# Minibinder variants against an acetyltransferase family protein

The target was an acetyltransferase family protein from Gammaproteobacteria.

Target sequence: MPSHISFKAFTPSNKNACLRIFDANCPTYFAENERADYAAFLENNPEGYDVCVYNNDIVGAYGLCGSDQEFRELNWILISPSAQGIGIGHEFLSRAIESARSLNLTQIKIAASHLSAPFFAKYGALEICEIPDGWGLGMHRIDMELNLS

Starting binder: DLAALGEAARGLSPEERREAFREFQEAYRRQVESLRRNGASSEAFRELRDAYVEYAASFFDDDPPNSQ

All structures and binding outcomes here were computed predictions, and none was measured in an experiment.

## Candidate 1: Phe60Val

Bearing the Phe60Val swap, the binder was predicted to bind more strongly than the starting design. In the loop following the binder's third helix, Phe60 had rested against target Lys122, whereas valine touched both Lys122 and Pro118. Target Lys122 also gained a contact with binder Ala56 and a salt bridge with binder Asp62. The smaller hydrophobic side chain may have let the loop settle closer to this target helix. This candidate became the incumbent, the best design so far and the base for further swaps.

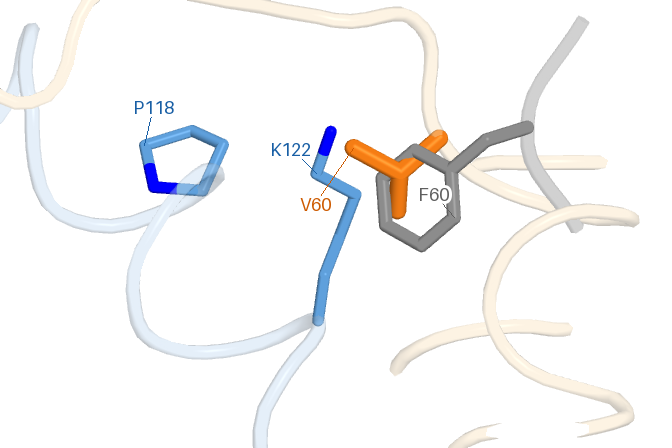
Phe60Val beside target Pro118 and Lys122, with the old side chain in gray, the new one in orange and target residues in blue. Dashes in these pictures mark polar contacts in a single prediction; only those that persist from model to model count as bonds in the text.

## Candidate 2: Tyr52Phe and Val53Met

Modeling suggested that, upon Tyr52Phe and Val53Met in its third helix, the binder lost affinity. Lacking a hydroxyl, phenylalanine gave up the hydrogen bond to the backbone of target Ala121, although it still touched that residue. Methionine reached past target Tyr123, valine's partner, to Lys122 and Gly124 as well. The missing hydrogen bond was a plausible cost, but neither swap was tested alone, and both were dropped.

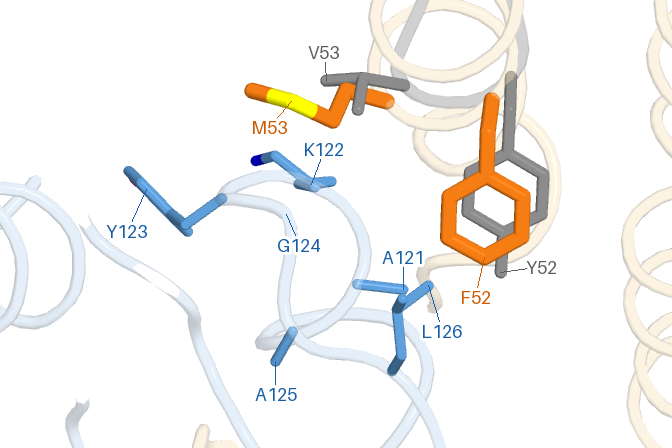
Tyr52Phe and Val53Met near target Ala121 through Leu126, with the old binder laid onto the new pose.

## Candidate 3: Tyr52Leu

Logged Tyr52Leu. Predicted affinity for the target: sharply worsened. Binder Tyr52 had lain against target Ala121 and Gly124 and hydrogen-bonded to the Ala121 backbone. The variant could not be placed reliably on the target. Leucine, shorter and without a ring or hydroxyl, probably could not do tyrosine's job at the end of this target helix. The incumbent stayed.

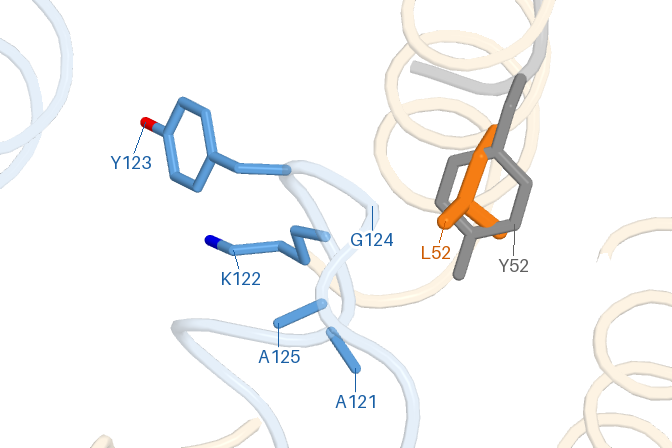
Tyr52Leu laid onto the earlier pose, near target Ala121 through Ala125.

## Candidate 4: Asn66Phe

Placed in the incumbent, Asn66Phe seemed unfavorable to predicted binding. In the binder's terminal loop, Asn66 had formed hydrogen bonds with target Asn25 and the backbone of Ile79. Phenylalanine kept the packing with target Tyr29, Phe30 and Leu78, but could only lean against those polar partners. The pocket apparently valued an amide above extra hydrophobic surface, and the swap was set aside.

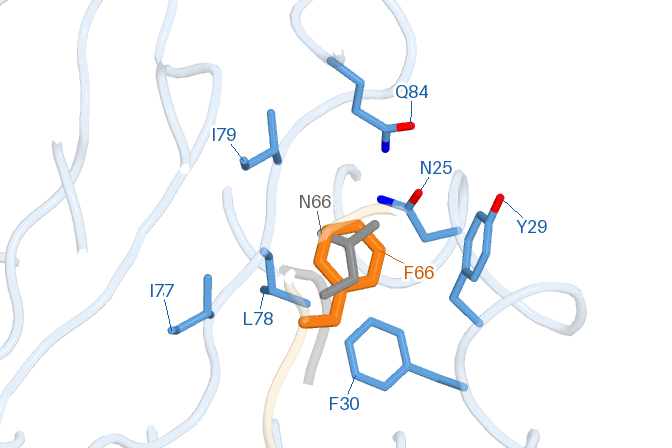
Asn66Phe among target Asn25, Tyr29, Phe30, Leu78 and Ile79.

## Candidate 5: Asp1Ser and Pro64Asp

In the variant with Asp1Ser and Pro64Asp, modeled binding was stronger than in the incumbent. Binder position 1 made no lasting contact before or after. In the terminal loop, Pro64 had sat against target Tyr29 and Gln84, while aspartate only grazed target Phe119. These contacts did not explain the gain, and neither swap could be credited alone. Both were carried forward.

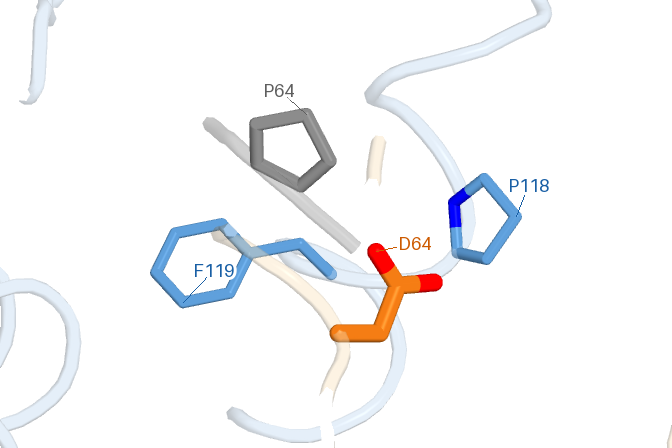
Pro64Asp near target Pro118 and Phe119, with the old binder laid onto the new pose.

## Candidate 6: Arg10Pro

With Arg10Pro, the binder was predicted to hold the target more strongly. This position lay in the binder's first helix, where neither arginine nor proline engaged the target consistently. The contacts offered no explanation, and proline usually disrupts helices, so the result gave no general rule. The candidate became the incumbent.

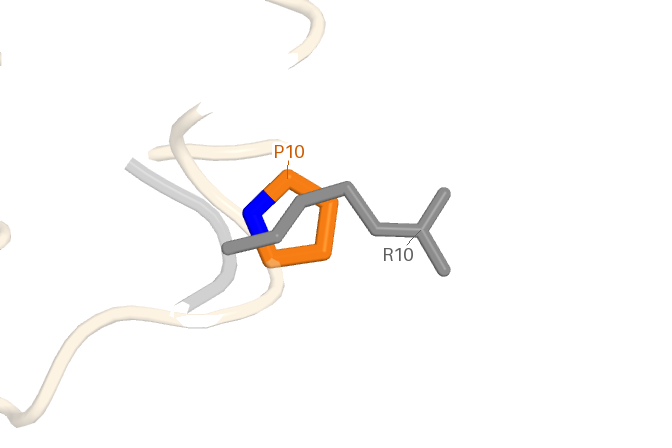
Arg10Pro, with no target residue near enough to be drawn.

## Candidate 7: Arg36Ser and Gln68Trp

Modeling suggested that, upon Arg36Ser and Gln68Trp, the binder lost much of its affinity. In the second helix, Arg36 had hydrogen-bonded to target Asn147 and the Ser149 backbone, and the short serine reached neither. At the binder's tip, Gln68 had touched target Tyr29, whereas tryptophan lay against target Ile77 and Phe119. The binder also shifted, losing packing through its Tyr28, Arg29 and Val32. Either swap could have been responsible, and neither was kept.

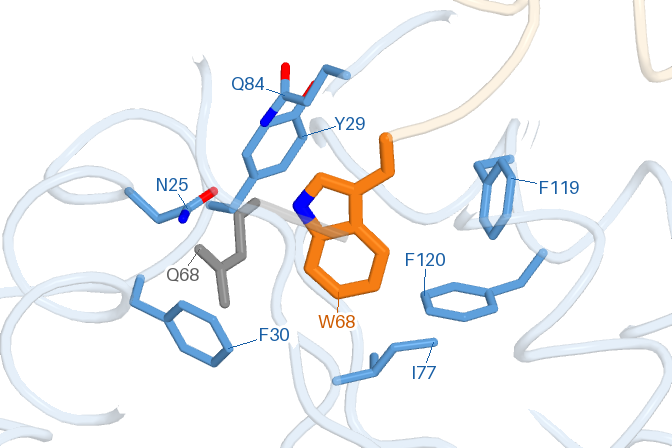
Gln68Trp near target Tyr29, Ile77 and Phe119, with the old binder laid onto the new pose.

## Candidate 8: Ser67Thr

Logged Ser67Thr. Computed affinity for the target: greatly worsened. The backbone of binder Ser67 had hydrogen-bonded to target Tyr29, but threonine held no stable contact. Because that bond came from the main chain, threonine's branched side chain may have acted by changing the shape of the terminal loop. Serine was retained.

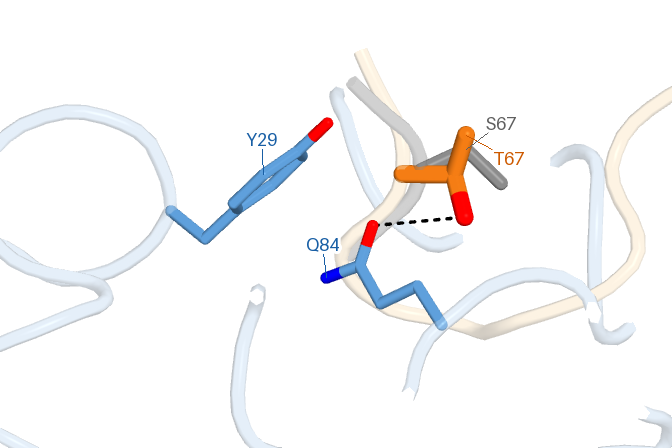
Ser67Thr beside target Tyr29 and Gln84.

## Candidate 9: Gln25Phe

Gln25Phe, when placed in the incumbent, appeared highly unfavorable to modeled binding. From the binder's second helix, Gln25 had only brushed target Ala121, Ala125 and Leu126. No dependable arrangement of the complex emerged with phenylalanine. Such light contacts hardly explained so large a loss, though a rigid ring may have lacked room there. The swap was discarded.

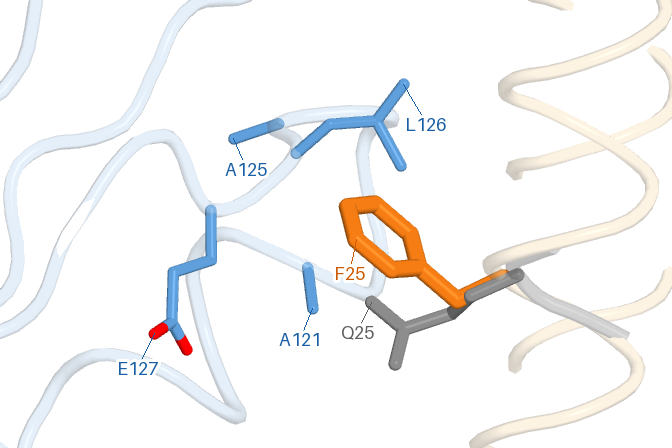
Gln25Phe laid onto the earlier pose, near target Ala121, Ala125, Leu126 and Glu127.

## Candidate 10: Ser67Gly

In the Ser67Gly variant, predicted binding was weaker than in the incumbent. Glycine lost the backbone hydrogen bond to target Tyr29 and merely skimmed target Phe30 and Ile77. Binder Asn66 also lost its hydrogen bonds to target Gln84. Together with the larger loss for threonine, this suggested that serine supported a loop shape that both flexibility and branching disturbed. The incumbent stood.

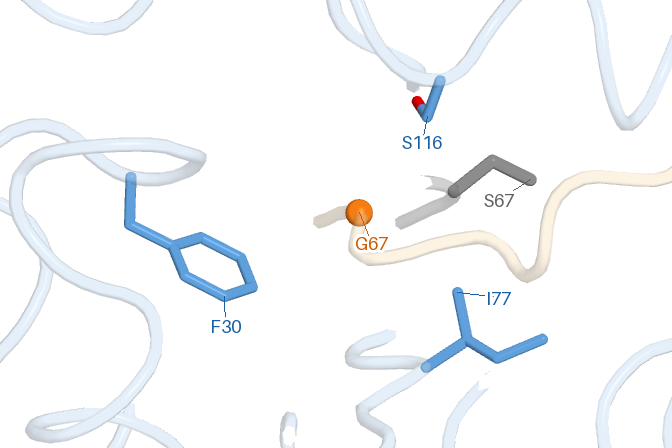
Ser67Gly near target Phe30, Ile77 and Ser116, with the old binder laid onto the new pose.

## Candidate 11: Arg49Pro

Carrying Arg49Pro, the binder was expected to bind far less strongly. Binder Arg49 had touched target Ile97 and hydrogen-bonded to the Tyr123 backbone, despite the like charge of target Arg101 nearby. The variant's position on the target was uncertain. Proline could not supply that hydrogen bond and probably also distorted the binder's third helix. It was not kept.

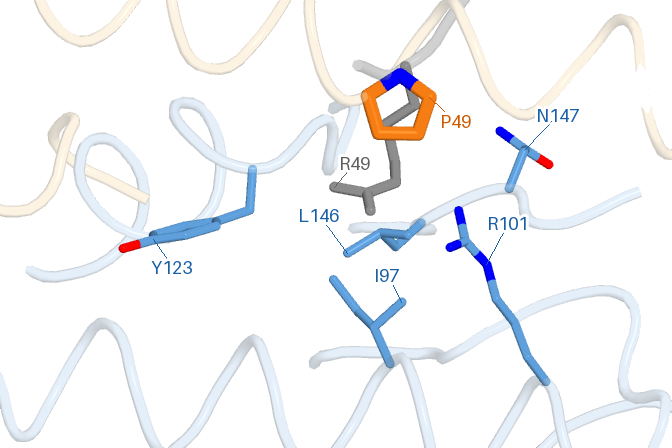
Arg49Pro laid onto the earlier pose, near target Ile97, Arg101 and Tyr123.

## Candidate 12: Phe21Ile

Modeling indicated that, upon Phe21Ile, the binder suffered a large loss of affinity. Phe21, in its second helix, had covered target Ala121, and the variant yielded no trustworthy binding geometry. A broad ring may have reached the small alanine better than isoleucine could. Phenylalanine remained.

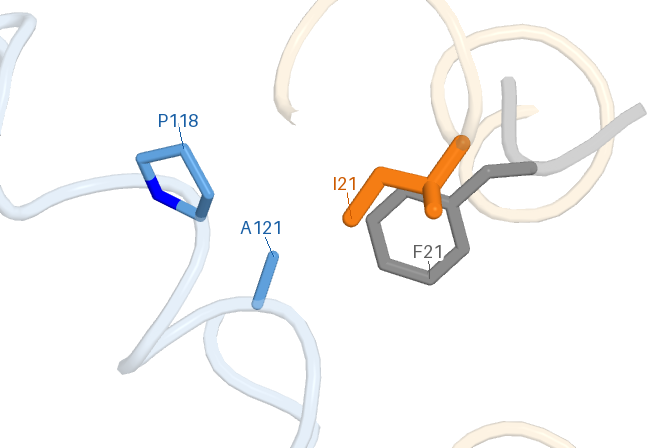
Phe21Ile beside target Pro118 and Ala121.

## Candidate 13: Tyr52Phe and Asn66Asp

Logged Tyr52Phe with Asn66Asp. Predicted affinity for the target: much worsened. Binder Tyr52 had hydrogen-bonded to target Ala121, and binder Asn66 to target Asn25, Ile79 and Gln84. The new complex was too uncertain for contacts to be read. Each swap removed a side-chain hydrogen-bond donor, and aspartate added a charge, so either or both could have caused the loss. Both were dropped.

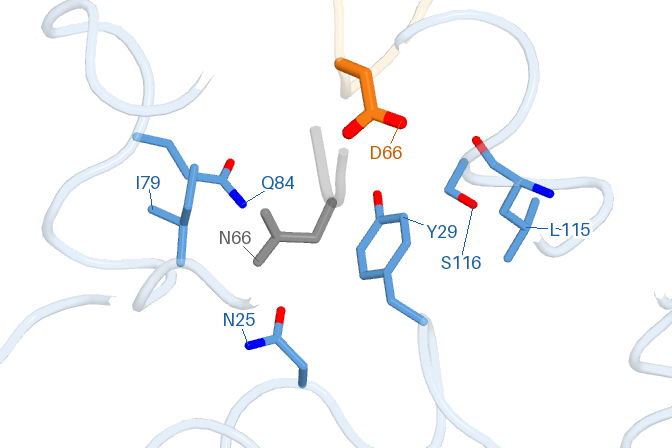
Asn66Asp laid onto the earlier pose, near target Asn25, Tyr29, Ile79 and Gln84.

## Candidate 14: Phe45Tyr and Tyr52Ile

Placed together in the incumbent's third helix, Phe45Tyr and Tyr52Ile seemed very unfavorable to computed binding. Binder Phe45 had rested against target Leu148 and Ser149, and Tyr52 had engaged target Ala121 and Gly124. The variant found no reliable placement. This echoed Tyr52Leu, but the effect of the new hydroxyl at position 45 could not be separated out. The incumbent was unchanged.

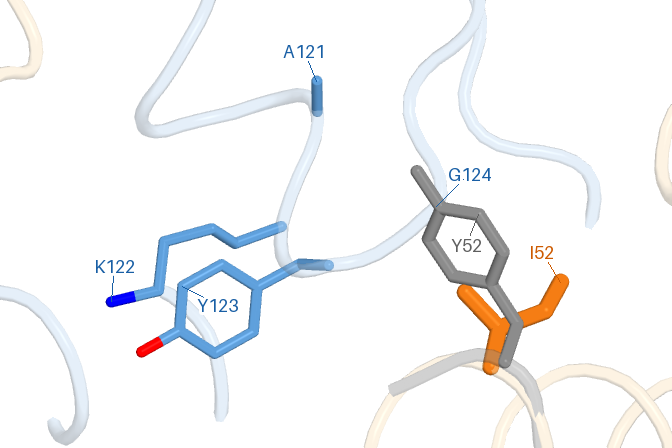
Tyr52Ile laid onto the earlier pose, near target Ala121 through Gly124.

## Candidate 15: Arg36His

In the Arg36His variant, the modeled hold on the target was weaker than in the incumbent. Where binder Arg36 had hydrogen-bonded to target Asn147 and the Ser149 backbone, histidine made only glancing contact. It probably lacked the reach to bond with this end of the target chain, as serine had in the earlier paired swap. Arginine stayed.

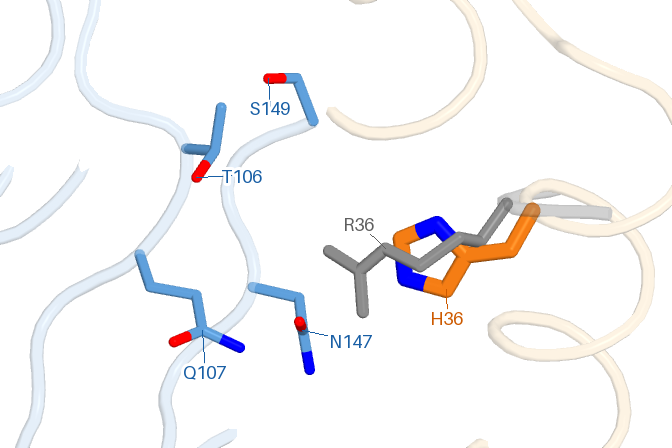
Arg36His near target Thr106, Gln107, Asn147 and Ser149.

## Candidate 16: Asp64Val

Bearing Asp64Val, the binder was predicted to bind much less strongly. Although only lightly engaged when first introduced, Asp64 in the incumbent lay against target Ile79 and Gln84 and hydrogen-bonded to the backbones of Gly85 and Gly89. Valine touched target Tyr29 instead, and the binder shifted, its Val32 and Arg36 losing their contacts with target Asn147. A carboxylate likely suited the backbone amides near the start of that target helix, which neither valine nor the original proline could satisfy. The swap was rejected.

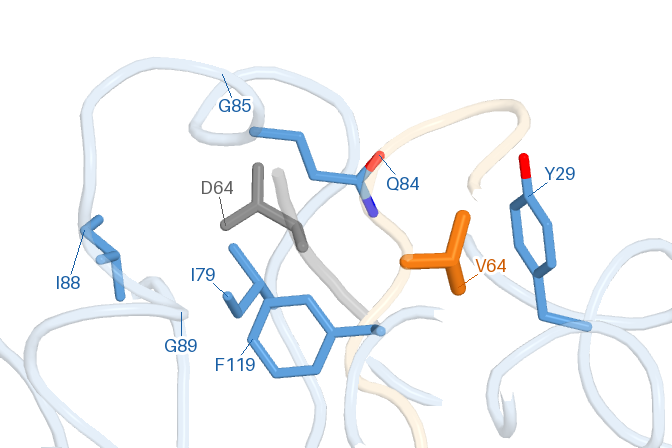
Asp64Val among target Tyr29, Ile79, Gln84, Gly85 and Gly89.

## The best design and what the predictions favored

Candidate 6 ranked highest, with far better predicted binding than the start. It carried Asp1Ser, Arg10Pro, Phe60Val and Pro64Asp.

Final binder: SLAALGEAAPGLSPEERREAFREFQEAYRRQVESLRRNGASSEAFRELRDAYVEYAASFVDDDDPNSQ

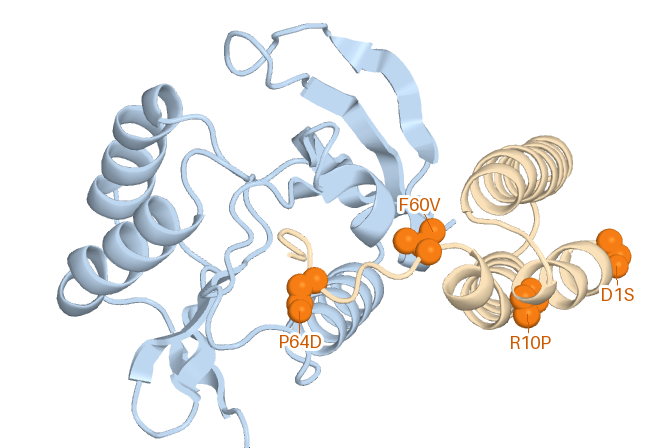
The final complex, with the target in pale blue, the binder in pale orange and side chains that differ from the start as orange spheres.

The predictions favored a binder that laid its second and third helices across target Ala121 to Glu127 and the target's C-terminal end. On those helices, they preferred an aromatic ring at position 21, tyrosine at 52 for packing and a backbone hydrogen bond, and long arginine donors at 36 and 49. Binder Tyr28, Arg29, Val32, Phe45 and Val53 added packing, though none was varied alone.

In the binder's terminal loop, they favored a compact valine at 60 against target Pro118 and Lys122, aspartate at 64 for the target backbone, a neutral amide at 66 and serine at 67. They argued against aliphatic replacements at binder positions 21, 52 and 64, phenylalanine at 25 or 66, proline at 49, shorter side chains at 36, and threonine or glycine at 67.